The target is a helix-turn-helix transcriptional regulator from a Deltaproteobacteria bacterium.

Target sequence: MRASRSSVPLSAGPPSQAAEVIRKWRRRVGLTQEGLAQALSVTFSTVSRWENGHVLPSKLAWRALQQLAIELGCPLEDGAPEDGA

Starting nanobody, numbered sequentially: QWQLVESGGGLVQAGGSLRLSCTASGFTFIGRAVGWYRQTAGNEREWVAFITSSGRTRYADSVKGRFTISRDNAKNTVYLQMNSLKPEDTAVYYCATPNSDDPSQLSWGQGTPVTVSS

The predicted pose of the binder on its target:
Amino acid sequence: MRASRSSVPLSAGPPSQAAEVIRKWRRRVGLTQEGLAQALSVTFSTVSRWENGHVLPSKLAWRALQQLAIELGCPLEDGAPEDGA
Amino acid sequence: QWQLVESGGGLVQAGGSLRLSCTASGFTFIGRAVGWYRQTAGNEREWVAFITSSGRTRYADSVKGRFTISRDNAKNTVYLQMNSLKPEDTAVYYCATPNSDDPSQLSWGQGTPVTVSS
């Protein structure tokens, strides 16, 4: 079985529920907050603030997360890119 | 049926090296990202490295510069070369790749234990 899932458009920024989307995805792919920060080249504090809902990721950071998800073949779930997942 | 099998773990002294292998059977790693993870008893599984289908690599900071992930698609195998091993690298090492039935989940091997003595 090949990993042939379609990429989603990168035209939208993070959804209002980005904190939950990030946390669920991170746990599914087996990353700690520190691991995610390292994979995205951001600080641990940045990931913590995203997941606690203190700040939304920038559009650039959100795109980097979407790209990481595509590269790993583990798409971000539901609510972020509205392609009917 | 498909499965992932890790091998190459063992006991090694600090400063030593080991090379882990992860071989898929029943399906191909071509077109798939593959990751290495490790786990100590009572703790969450920790990401170590991944390699994308195109061969791009990323590493956790704790292993960067010491570990190298690589792939040999012809052998359907992904490797983790572990150099300059430290006691804190002691763990059971797992490989994983997206589940073919549900890509939002990973499929895991059984793990290969690595012990690094001081």

All structures and binding changes described here are a computational model's predictions, not experimental observations.

The first candidate changes Ser53 to Ile and Arg58 to Leu in the binder's CDR2. Ser53 has no steady target contact, while Arg58 hydrogen-bonds to the backbone of target Ala39, rests against Leu68 and forms a salt bridge with Glu71. Predicted binding is much stronger, and this becomes the parent, the design on which further changes are made. Leu58 only grazes Ala39 and Leu68, but Ile53 lies against Glu71 with a backbone-to-backbone hydrogen bond, and binder Thr52 and Ser54 also bond to that glutamate. This network probably outweighs the lost salt bridge, though neither change can be credited alone.

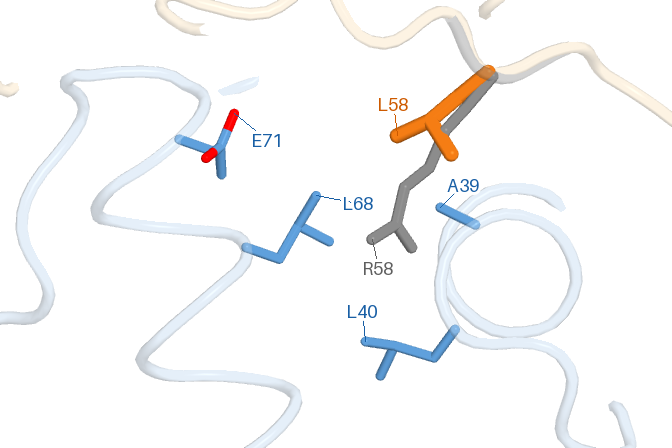
Arg58 to Leu, with the old side chain gray, the new one orange, and target Ala39, Leu40, Leu68 and Glu71 blue. Each close-up shows one of several predicted models, with close polar atoms joined by dashes; only those that persist from model to model count as bonds in the text.

Binder Ile53, which lies against target Glu71 and bonds to its backbone, changes to Met. The candidate underperforms badly in silico. It has no reliable modelled pose, so contacts cannot explain the drop.

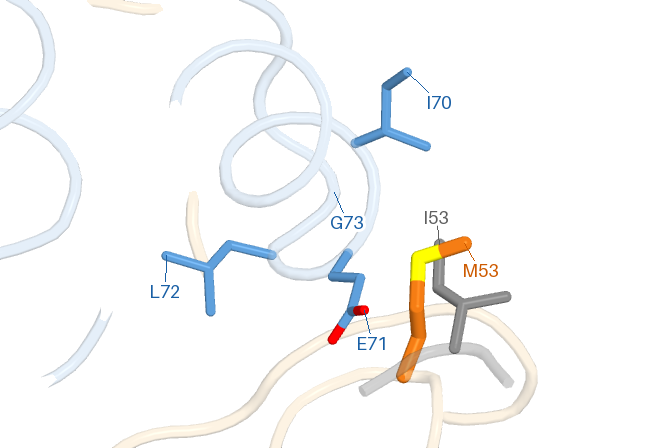
Ile53 to Met, beside target Ile70, Glu71 and Leu72.

Changing Ile53 to Lys puts a positive charge on the binder at the same contact with target Glu71. Predicted affinity is about level, and the parent keeps Ile. Lysine preserves the packing and the backbone bond, while binder Arg56 gains a salt bridge to Glu71. A strictly hydrophobic side chain therefore seems unnecessary here.

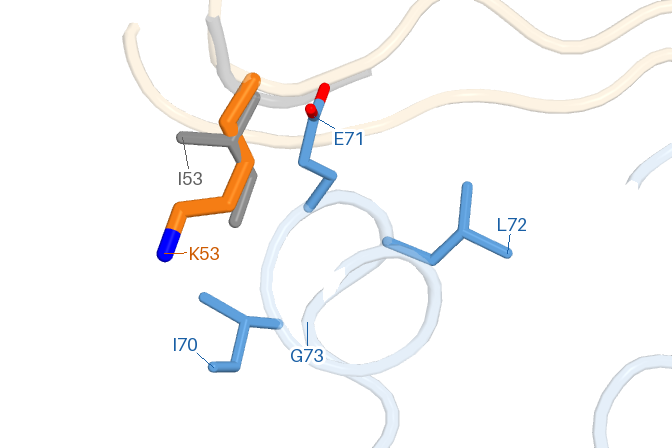
Ile53 to Lys, beside target Ile70, Glu71 and Leu72.

Binder Leu58, in light contact with target Ala39 and Leu68, changes to Ile. The predicted effect is neutral, so Leu stays. Isoleucine brushes the same residues, suggesting that branching matters little at so loose a contact.

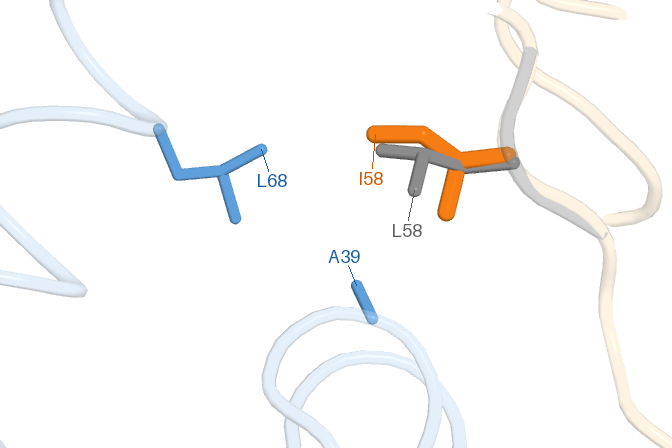
Leu58 to Ile, with target Ala39 and Leu68.

In the binder's CDR3, Ser100 has no steady contact with the target and changes to Pro. This candidate is predicted to bind better and becomes the parent. Proline makes no steady contact either. Its ring restricts the backbone and may help hold the loop in a suitable shape.

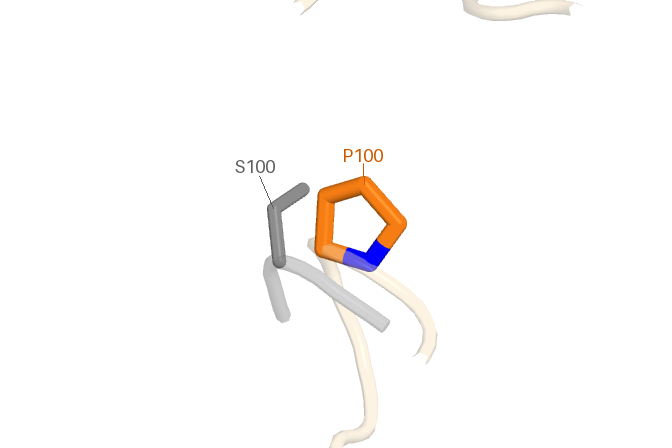
Ser100 to Pro, with no target residue near enough to draw.

Phe50 to Tyr adds a hydroxyl to a CDR2 ring that sits against target Leu31 and Leu72. Predicted binding is much weaker. Tyrosine keeps both leucine contacts and bonds to the backbone of target Val29, and other CDR2 contacts appear. However, framework Trp47 loses target Ala39, and framework Asp61 loses target Gln38. Accommodating a polar group in this hydrophobic patch may shift the binder away from those residues.

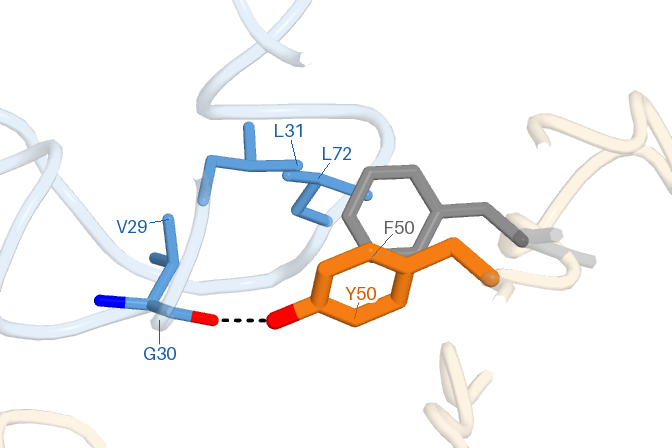
Phe50 to Tyr, among target Val29, Leu31 and Leu72.

CDR2 Arg56, which only skims target Glu71, changes to Asn. Predicted binding is essentially unchanged, and Arg is retained. Asparagine is just as peripheral, while the backbone of binder Ser54 gains a bond to Glu71. The positive charge appears dispensable.

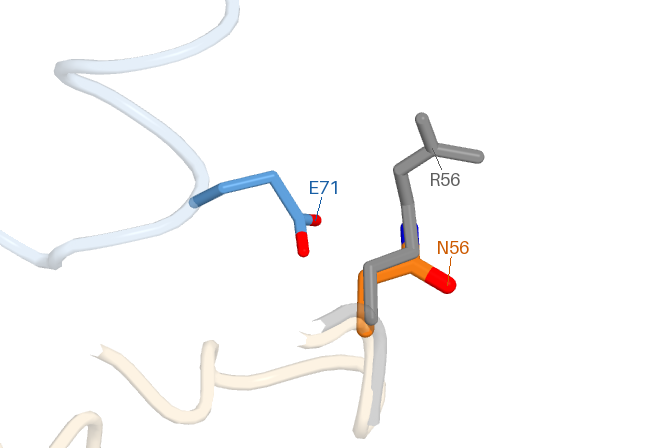
Arg56 to Asn, near target Glu71.

Ala33 to Val enlarges a CDR1 side chain that rests on target Leu72. The predicted effect is strongly negative. The model settles on no dependable pose, possibly because a side chain branching so close to the backbone fits poorly here.

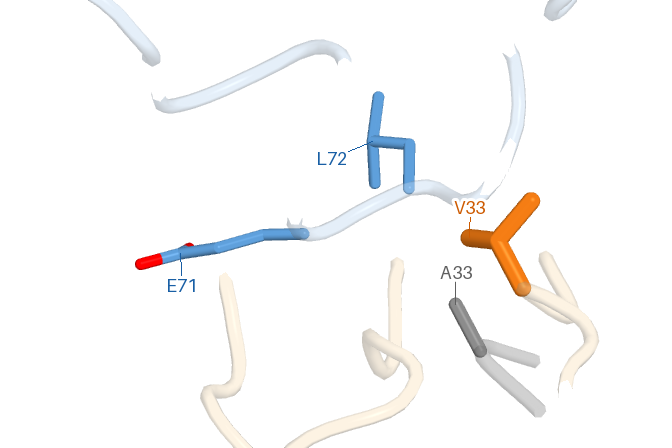
Ala33 to Val, with target Glu71 and Leu72.

CDR3 Pro98, which sits against target Cys74, changes to His. Predicted affinity is far lower than the parent's. Histidine still reaches Cys74 and adds target Gly73, so the contacts do not account for the loss.

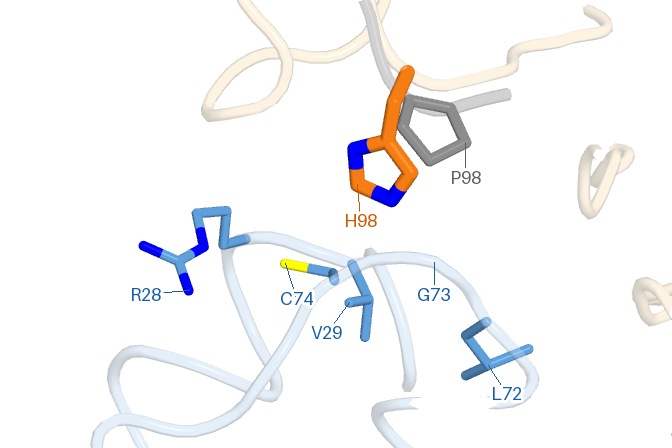
Pro98 to His, near target Leu72, Gly73 and Cys74.

Thr57 to Leu alters a CDR2 residue with no lasting target contact. The candidate outperforms the parent in silico and replaces it. Leucine makes no lasting contact either, but the backbone of binder Ser54 gains a hydrogen bond to target Glu71. An indirect effect on loop shape is plausible, although the same bond appeared with Asn56 and brought no benefit.

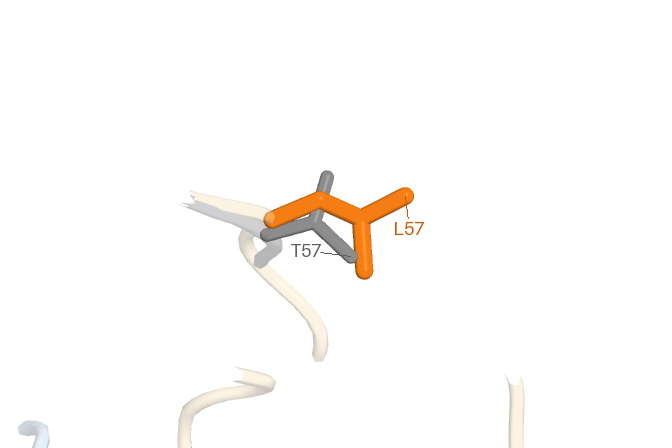
Thr57 to Leu, with no target residue close enough to show.

The next candidate combines Ile53 to Gly with Ser54 to Ala. Both original binder residues hydrogen-bond to target Glu71, and Ile53 also presses against it. Predicted binding is far weaker. Gly53 scarcely reaches Glu71, Ala54 has no steady contact, and binder Thr52 loses its hydrogen bond too. Dismantling this network probably costs more than is recovered by new contacts from binder Arg56 to Glu71 and binder Pro98 to target Gly73.

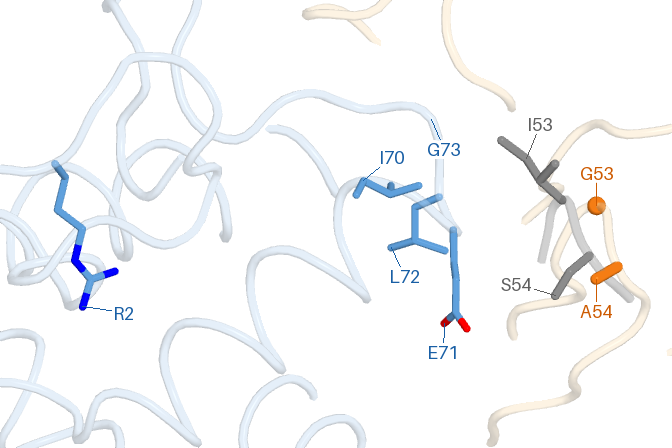
Ile53 to Gly and Ser54 to Ala, with target Ile70, Glu71 and Leu72.

Thr52 to His and Ser54 to Tyr replace two small binder residues that hydrogen-bond to target Glu71. The pair is predicted to bind much worse. No trustworthy pose emerges. The rings may be too bulky to gather around the glutamate, but their separate effects are unknown.

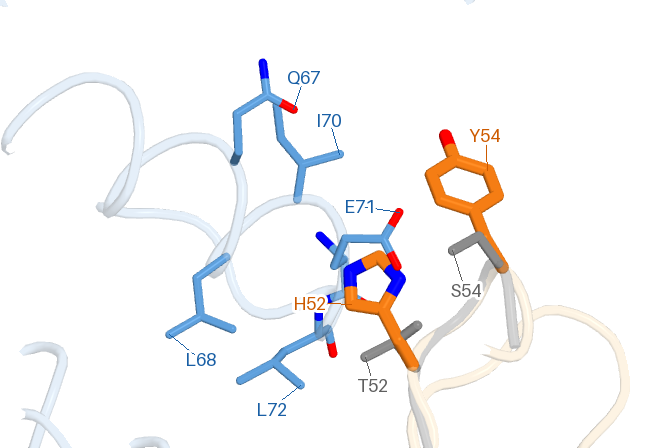
Thr52 to His and Ser54 to Tyr, laid onto the parent's pose, with target Leu68, Ile70, Glu71 and Leu72.

Binder Ile53, with its packing and backbone bond to target Glu71, now changes to Tyr. Predicted affinity is lower. Tyrosine keeps both interactions and also reaches target Ile70, but binder Ser54 loses its backbone bond to Glu71. The ring may gain its extra contact by displacing the loop.

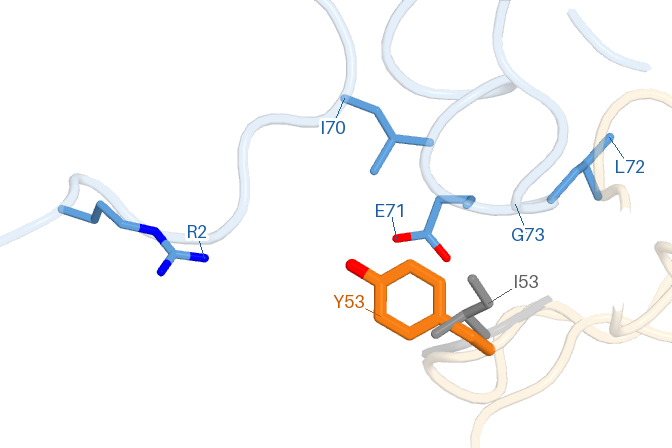
Ile53 to Tyr, beside target Ile70, Glu71 and Leu72.

Ala33 to Leu comes together with Ser54 to Tyr. In the parent, Ala33 touches target Leu72 and Ser54 hydrogen-bonds to target Glu71. This candidate underperforms in silico. Leu33 still meets Leu72 and Tyr54 leans on Glu71, but binder positions 52 and 54 lose their hydrogen bonds to it. Added CDR2 packing and a salt bridge from binder Arg56 apparently fail to compensate, though the loss cannot be assigned to either change.

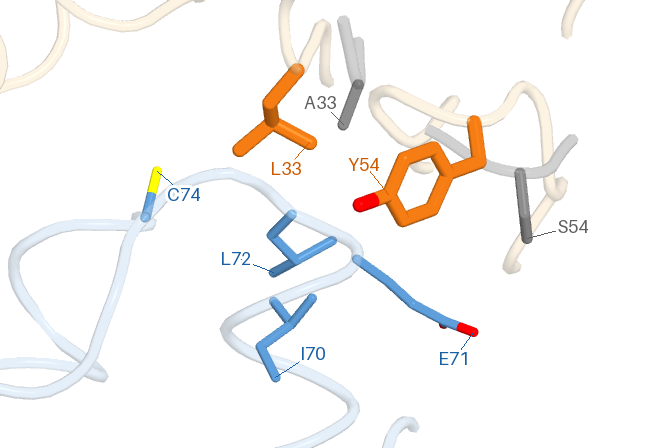
Ala33 to Leu and Ser54 to Tyr, with target Ile70, Glu71, Leu72 and Cys74.

Another candidate pairs Thr52 to Ser with Ser104 to Lys. Binder Thr52 bonds to and rests on target Glu71, while Ser104 in CDR3 grazes target Arg28 and Glu77. The predicted effect is negative. Ser52 keeps both interactions, and Lys104 lies against Arg28 and bonds to it through the binder backbone, so the contacts offer no clear cause. The missing threonine methyl or the neighbouring positive charges could contribute.

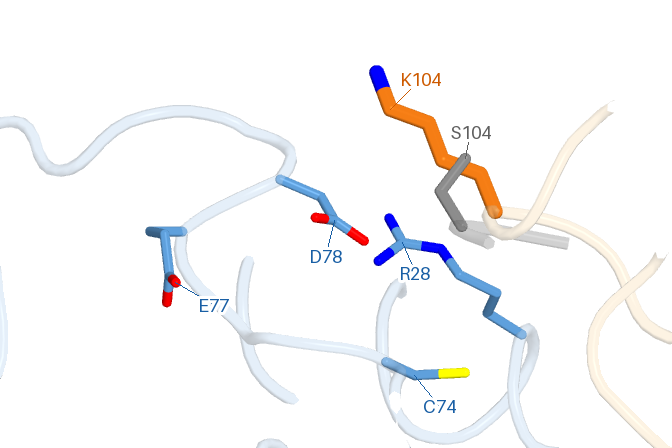
Ser104 to Lys, with target Arg28, Cys74, Glu77 and Asp78.

Phe50 to Tyr is combined with Arg56 to Pro. Binder Phe50 contacts target Leu31 and Leu72, and Arg56 lightly touches target Glu71. Predicted binding is much weaker, and the pose is uncertain. Tyr50 alone was very unfavorable in an earlier parent and may suffice to explain this, leaving the proline's role unknown.

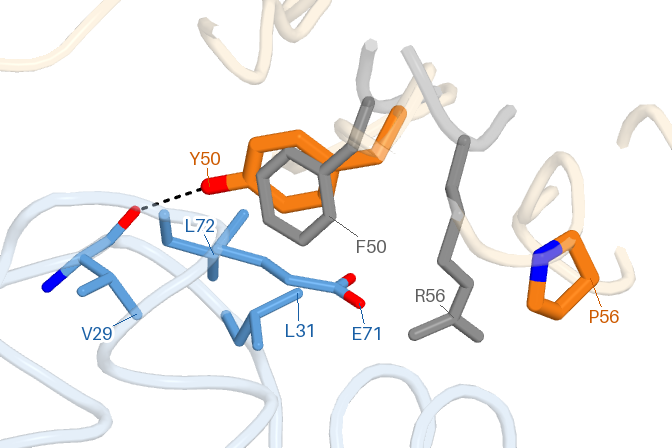
Phe50 to Tyr and Arg56 to Pro, with target Val29, Leu31, Glu71 and Leu72.

Thr52 to Asn accompanies Pro103 to Leu. Binder Thr52 hydrogen-bonds to target Glu71, while Pro103 in CDR3 skims target Gly73, Cys74 and Pro75. The candidate is predicted to bind far worse. Without a reliable pose, a disturbed Glu71 network and a loosened CDR3 both remain possible causes.

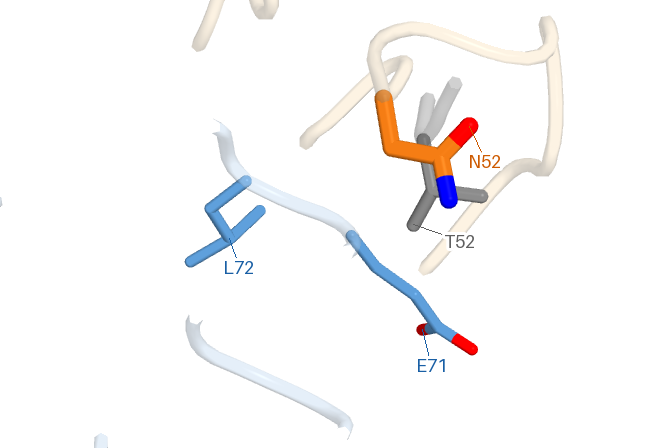
Thr52 to Asn, beside target Glu71 and Leu72.

Pro98 to His is tried again, now in the parent carrying Leu57, where the binder's proline only brushes target Leu72 and Gly73. Predicted affinity is about the same, and Pro stays. Histidine lies against target Cys74. The contrast with its earlier large loss suggests that the effect depends on the rest of the binder, or that the prediction here is unsteady.

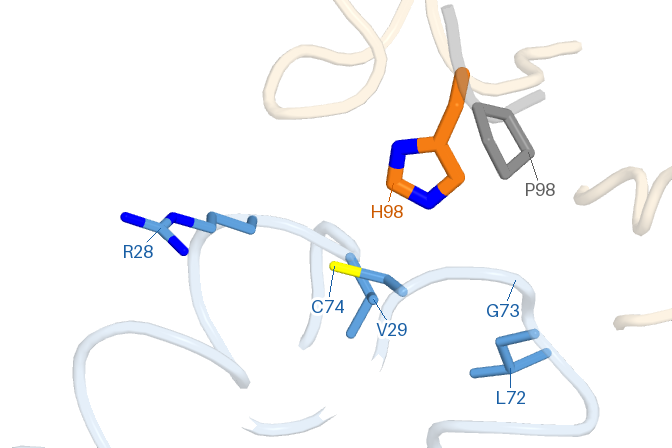
Pro98 to His, with target Arg28, Val29, Leu72, Gly73 and Cys74.

The best design overall carries Ser53 to Ile, Thr57 to Leu, Arg58 to Leu and Ser100 to Pro. Its interface is modelled with confidence, and its predicted binding is much stronger than that of the starting nanobody.

Final sequence: QWQLVESGGGLVQAGGSLRLSCTASGFTFIGRAVGWYRQTAGNEREWVAFITISGRLLYADSVKGRFTISRDNAKNTVYLQMNSLKPEDTAVYYCATPNPDDPSQLSWGQGTPVTVSS

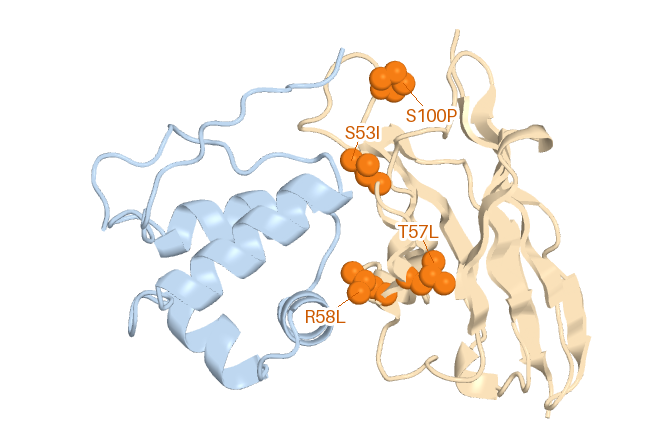
The whole final complex, with the target pale blue, the binder pale orange and the side chains that differ from the start as orange spheres.

The predictions favor a binder that surrounds target Glu71 with hydrogen bonds from CDR2. That means small hydroxyl side chains, Thr52 and Ser54, flanking Ile or Lys at position 53, which packs against the glutamate and bonds to its backbone. Nearby, the binder's small Ala33 and nonpolar Phe50 cover target Leu72, with Phe50 also reaching Leu31. Binder Tyr37, Trp47, Asp61 and Leu106 hold the target stretch from Arg28 to Ala39, though alternatives there are untested. Leu57 and Pro100 are favored without steady target contacts, and binder position 58 accepts Leu or Ile.

The predictions disfavor Tyr at binder position 50, Val at 33, and Met or Tyr at 53, along with paired changes that strip hydrogen bonds from target Glu71 or put larger residues at 52 and 54. Extra packing or a new salt bridge does not by itself signal higher predicted affinity.